Design review of a minibinder against an SCP2 sterol-binding domain-containing protein

The target was an SCP2 sterol-binding domain-containing protein from Sporolactobacillaceae; the sequence used may represent a single domain.

Target sequence: MLKETSESFVQVLLQKPVLQPLYKNRHFTLQLNDTKDTVWISFKDGDCSLLNERPNQIDVYISGEEEQIKALINGKERLMTLEKEGRLRVDGPGRHLLALESLFLLTKGDSRPLYDQT

Starting minibinder, 78 residues: MTEEETESILFNIMALRLYEESGGNEKIPNELLNAHRKDEGDQHKKLEKKLKKKLSPEKFKKLMEYLEAILEEIKKQQ

The site was largely helical. It offered nonpolar side chains, including Val18, Leu22, Leu98, Leu105 and Leu106, alongside polar Ser102 and charged Lys16, Arg78, Arg95, Glu101 and Lys108. The binder met it mainly through helices 1, 2 and 4.

All structures and shifts in binding described here were computed, and none was measured. Each candidate was made from, and compared with, the best design up to that point, called the reference.

1. R37F left predicted affinity about the same. In binder helix 2, Arg37 had hydrogen-bonded through its backbone to target Lys84, whereas the phenylalanine lay against target Met80. Trading a polar contact for a nonpolar one brought no evident gain, and the starting design remained the reference.

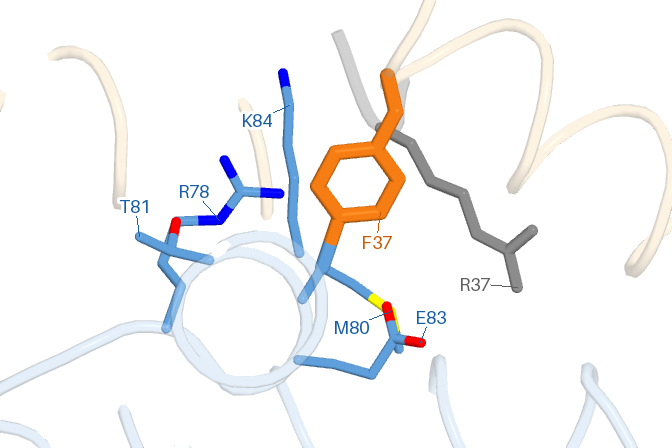
R37F near target Met80, Glu83 and Lys84, with the old side chain in gray, the new one in orange and target residues in blue. The close-ups each come from a single predicted structure, whose polar contacts are dashed; a bond that most other predictions lack is treated as absent in the text.

2. S8T and Y19F together made no appreciable difference to the modelled interaction. Both lay in binder helix 1. Threonine preserved the serine's hydrogen bond to target Arg78 and also touched target Glu101. Phenylalanine rested on target Arg95 as tyrosine had, suggesting that this contact depended on the ring more than the hydroxyl. Neither change was kept.

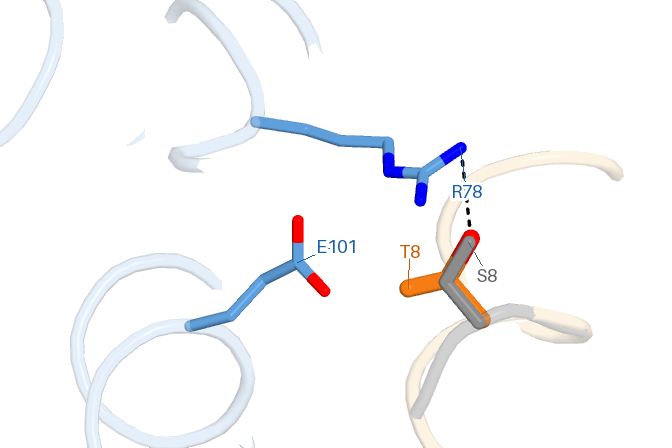
S8T beside target Arg78 and Glu101.

3. With N12E and Q77M, predicted affinity increased. In binder helix 1, Asn12 had hydrogen-bonded to target Glu101, Ser102 and the Leu98 backbone. Glutamate bonded to both the side chain and backbone of Ser102, although it brought a negative charge close to Glu101. In binder helix 4, methionine gave up the hydrogen bond from Gln77 to the target Leu106 backbone, but stayed against that leucine and reached target Lys108. Either the new bonding or the wider packing could have helped. The candidate became the reference, carrying both changes forward.

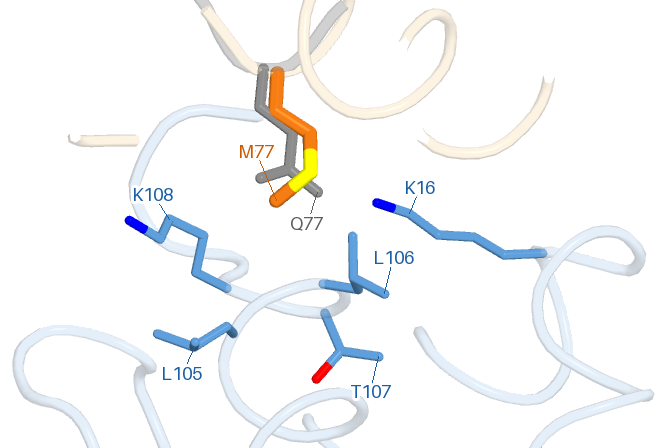
Q77M with target Leu105, Leu106 and Lys108.

4. R37K was computed to be neutral. In the new reference, binder Arg37 formed a salt bridge with target Glu83. Lysine preserved it and added contact with target Met80, so either positive side chain appeared adequate. Arginine was retained.

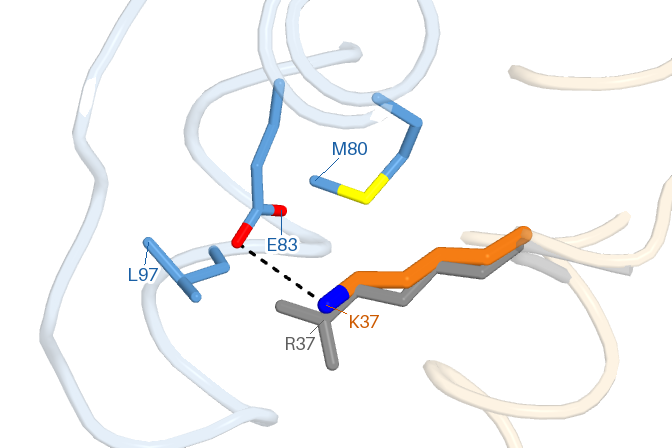
R37K among target Met80, Glu83 and Leu97.

5. L16Y and A69Y made the modelled interaction much weaker. Leu16, in binder helix 1, had nestled among target Arg26, Arg95, Leu98 and Ala99; tyrosine retained only Arg26. In binder helix 4, Tyr69 made fuller contact with target Val18 than alanine had. Elsewhere, binder Glu20 lost its salt bridge to target Arg26, and binder Glu12 and Asn30 lost hydrogen bonds to the target backbone. A bulky ring fitting poorly in the leucine's space was a plausible cause, though neither change was tested alone. Both were discarded.

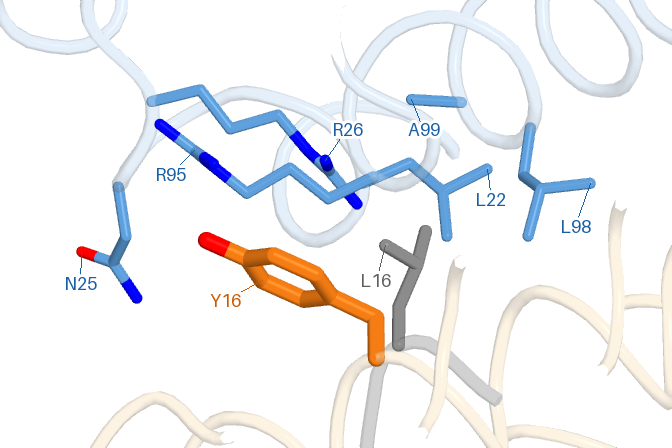
L16Y with target Arg26, Arg95, Leu98 and Ala99.

6. E73D was computed to be unfavorable. Glu73, in binder helix 4, had lain against target Lys16 and Val18 and formed a salt bridge with the lysine. Aspartate, with the same charge but one methylene fewer, lost the bridge and only grazed Val18. Some helix 1 contacts also disappeared. Reach apparently mattered, and glutamate stayed.

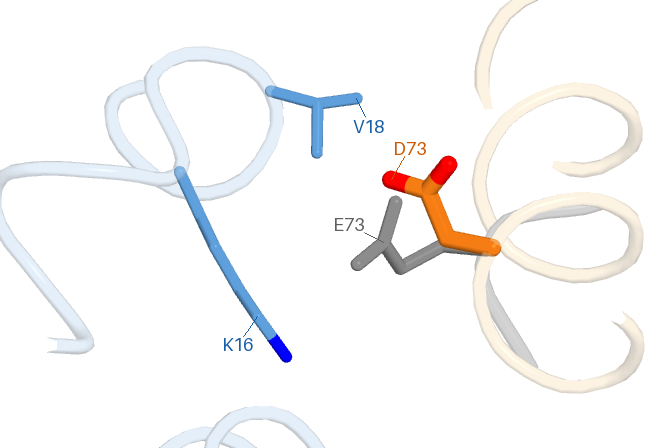
E73D beside target Lys16 and Val18.

7. P29A increased predicted affinity. At this position in binder helix 2, proline and alanine both touched target Arg95. Binder Leu33 gained contact with target Gly94, while binder His36 lost a hydrogen bond to target Arg78. Replacing the constrained proline may have let the helix settle differently, but the contacts alone did not explain the gain. This candidate became the reference.

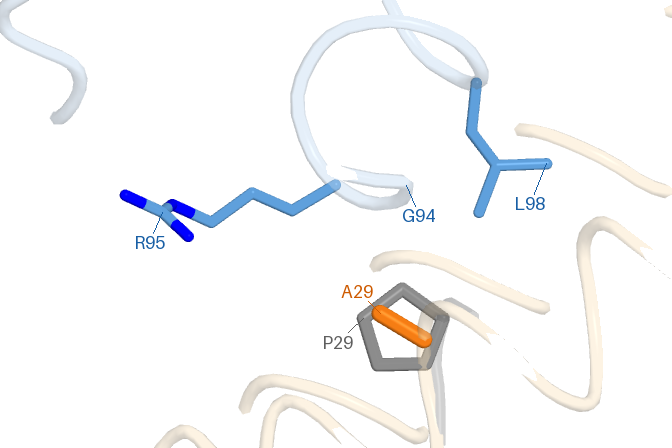
P29A near target Gly94, Arg95 and Leu98.

8. After E26Q, the modelled interaction got weaker. Glu26, in binder helix 2, had rested against target Arg95 and formed a salt bridge with it. Glutamine, similar in size but uncharged, hardly met the arginine. The negative charge probably held this pairing together, and the change was dropped.

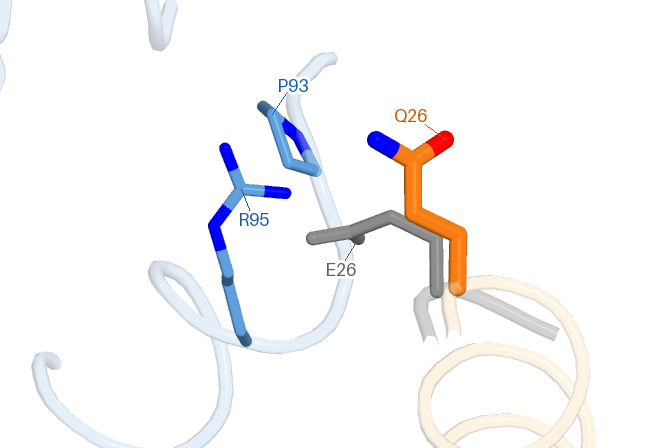
E26Q with target Pro93 and Arg95.

9. Y19R with E73M was computed to be strongly unfavorable. In the reference, binder Tyr19 lay on target Arg95, and binder Glu73 paired with target Lys16. The candidate could not be placed reliably on the target, so its contacts were unknown. Arginine might have been repelled by Arg95, and methionine could not supply a salt bridge, but the share of each remained unresolved. Neither was adopted.

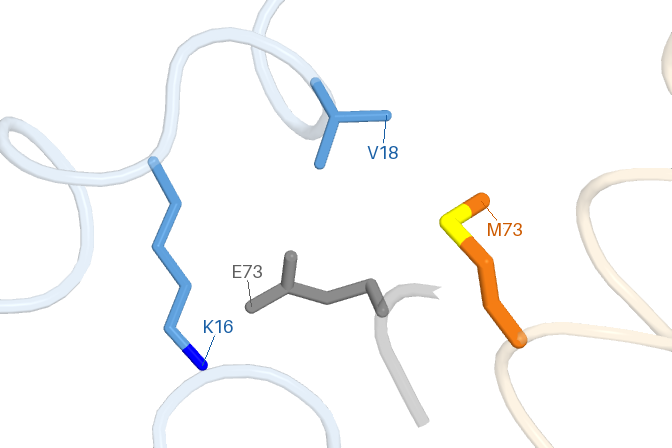
E73M near target Lys16 and Val18, with the candidate superimposed on the reference's pose.

10. S8A left the modelled interaction essentially unchanged. Alanine in binder helix 1 still touched target Arg78 but lacked the serine's hydrogen bond to it. Binder His36 gained a hydrogen bond to the same arginine, which may have compensated. The reference kept serine.

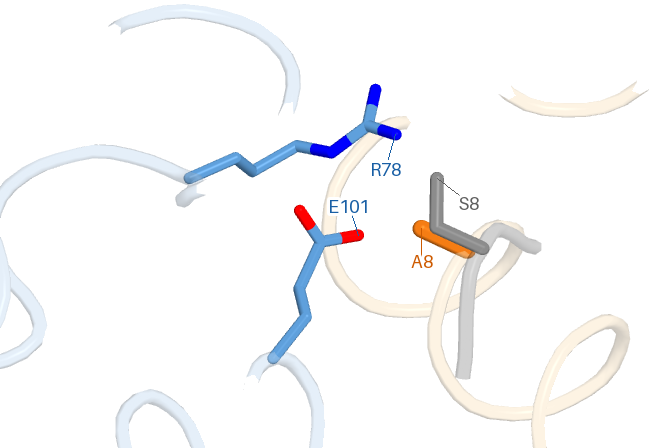
S8A beside target Arg78 and Glu101.

11. R37K, now made on the reference containing P29A, again had no clear effect on predicted affinity. Lysine maintained the salt bridge to target Glu83 and reached target Met80. As with phenylalanine earlier, touching that methionine from this position offered no apparent advantage, and the change was not kept.

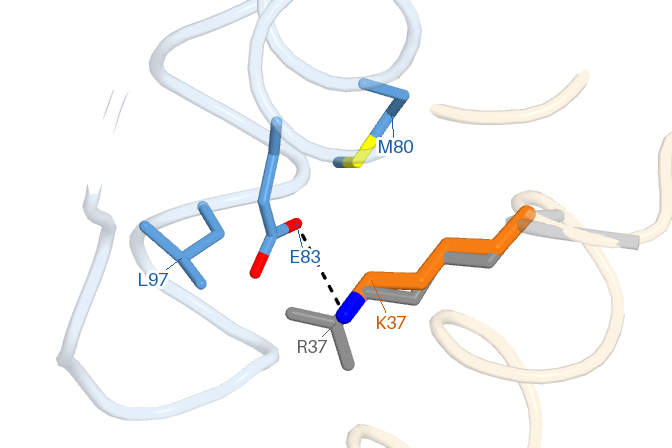
R37K with target Met80, Glu83 and Leu97.

12. E5Q was computed to be about neutral. In binder helix 1, glutamine lost the salt bridge from Glu5 to target Lys108 but hydrogen-bonded to the backbone of target Lys76. Packing against target Arg78 and Leu105 persisted. One polar contact seemed to replace another, and the reference stood.

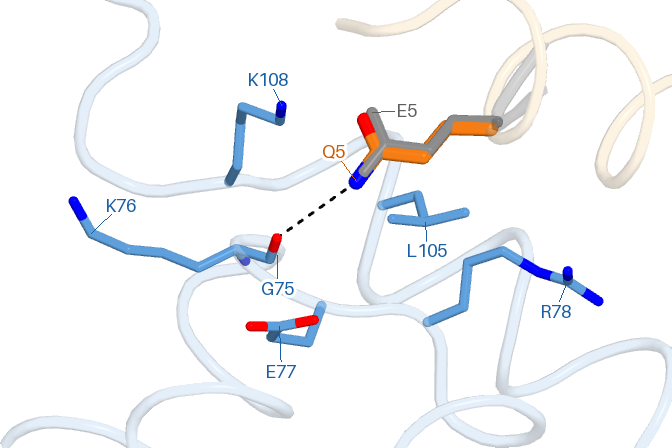
E5Q among target Lys76, Arg78, Leu105 and Lys108.

13. With E12N and R37K, predicted affinity decreased. Binder Asn12 recovered its original hydrogen bonds but lacked the glutamate's bond to the target Ser102 backbone. Binder Lys37 kept the bridge to target Glu83. Elsewhere, helix 2 gained hydrogen bonds but lost some packing at target Gly94 and Met80. Because R37K alone had been neutral on this reference, the loss pointed to position 12, where glutamate appeared preferable despite neighboring target Glu101. Both changes were set aside.

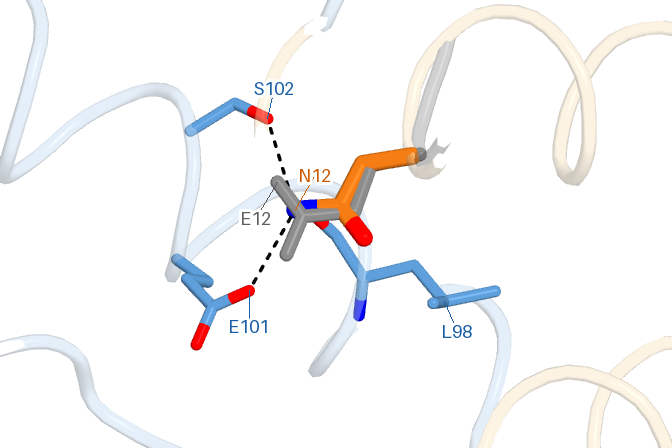
E12N with target Leu98, Glu101 and Ser102.

14. I28V held predicted affinity roughly level. Neither side chain at this position in binder helix 2 made a lasting contact with the target, which probably explained why a smaller one was tolerated. Isoleucine remained.

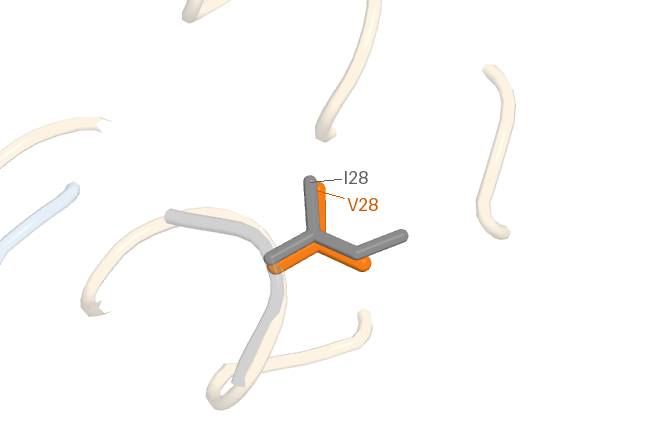
I28V, with no target residue near enough to be drawn.

15. N30D made the modelled interaction neither clearly stronger nor weaker. Aspartate in binder helix 2 preserved the asparagine's hydrogen bond to the target Gly94 backbone, consistent with both being able to accept such a bond. Binder His36 lost contact with target Met80 at no evident cost. The change was not carried forward.

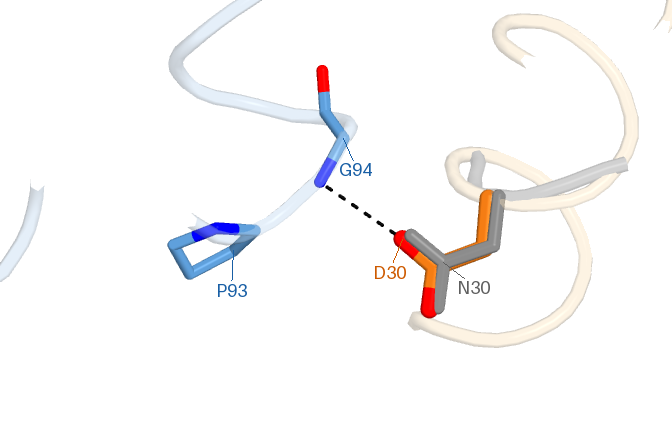
N30D beside target Pro93 and Gly94.

16. S8A combined with D39N was computed to be neutral. Binder Ala8 again touched target Arg78 without hydrogen-bonding to it. Position 39, in a binder loop, only brushed that arginine as either aspartate or asparagine, so its charge seemed to contribute little. Neither change was retained.

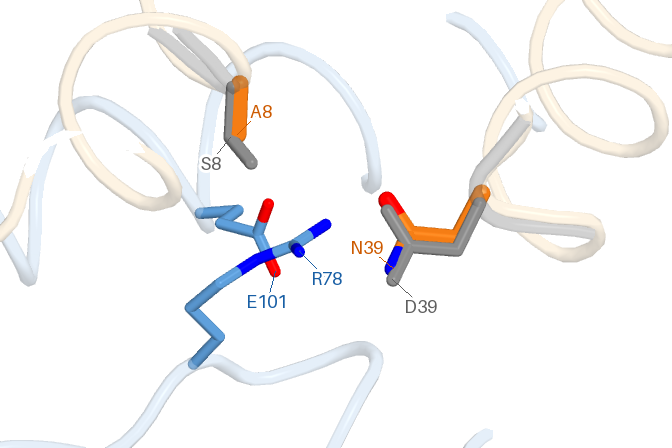
S8A and D39N with target Arg78 and Glu101.

The best design overall was candidate 7, carrying N12E, P29A and Q77M. Its predicted binding was much stronger than that of the starting design, and its interface was modelled with confidence.

Final sequence: MTEEETESILFEIMALRLYEESGGNEKIANELLNAHRKDEGDQHKKLEKKLKKKLSPEKFKKLMEYLEAILEEIKKMQ

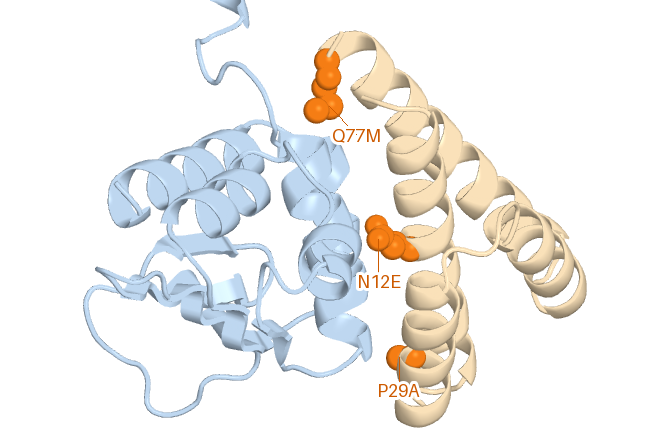
The final complex, with the target in pale blue, the binder in pale orange and side chains that differ from the start as orange spheres.

The predictions favored a binder that covered the target's leucine-rich surface with nonpolar side chains. In the final model these included binder Ile9, Ile13, Leu16, Leu33, Ile70, Ile74 and Met77, although most were never varied and methionine was introduced only alongside N12E. Binder glutamates were favored at position 12, for hydrogen bonds to target Ser102, and at positions 26 and 73, for salt bridges to target Arg95 and Lys16 respectively. Beside target Arg95, alanine was preferred to proline at binder position 29, and either tyrosine or phenylalanine appeared to suit position 19.

Binder positions 5, 8, 28, 30, 37 and 39 tolerated the changes tried without a computed gain. The predictions argued against shortening binder Glu73, neutralizing Glu26 or, by inference, returning Glu12 to asparagine. They argued most strongly against the pairs L16Y with A69Y and Y19R with E73M.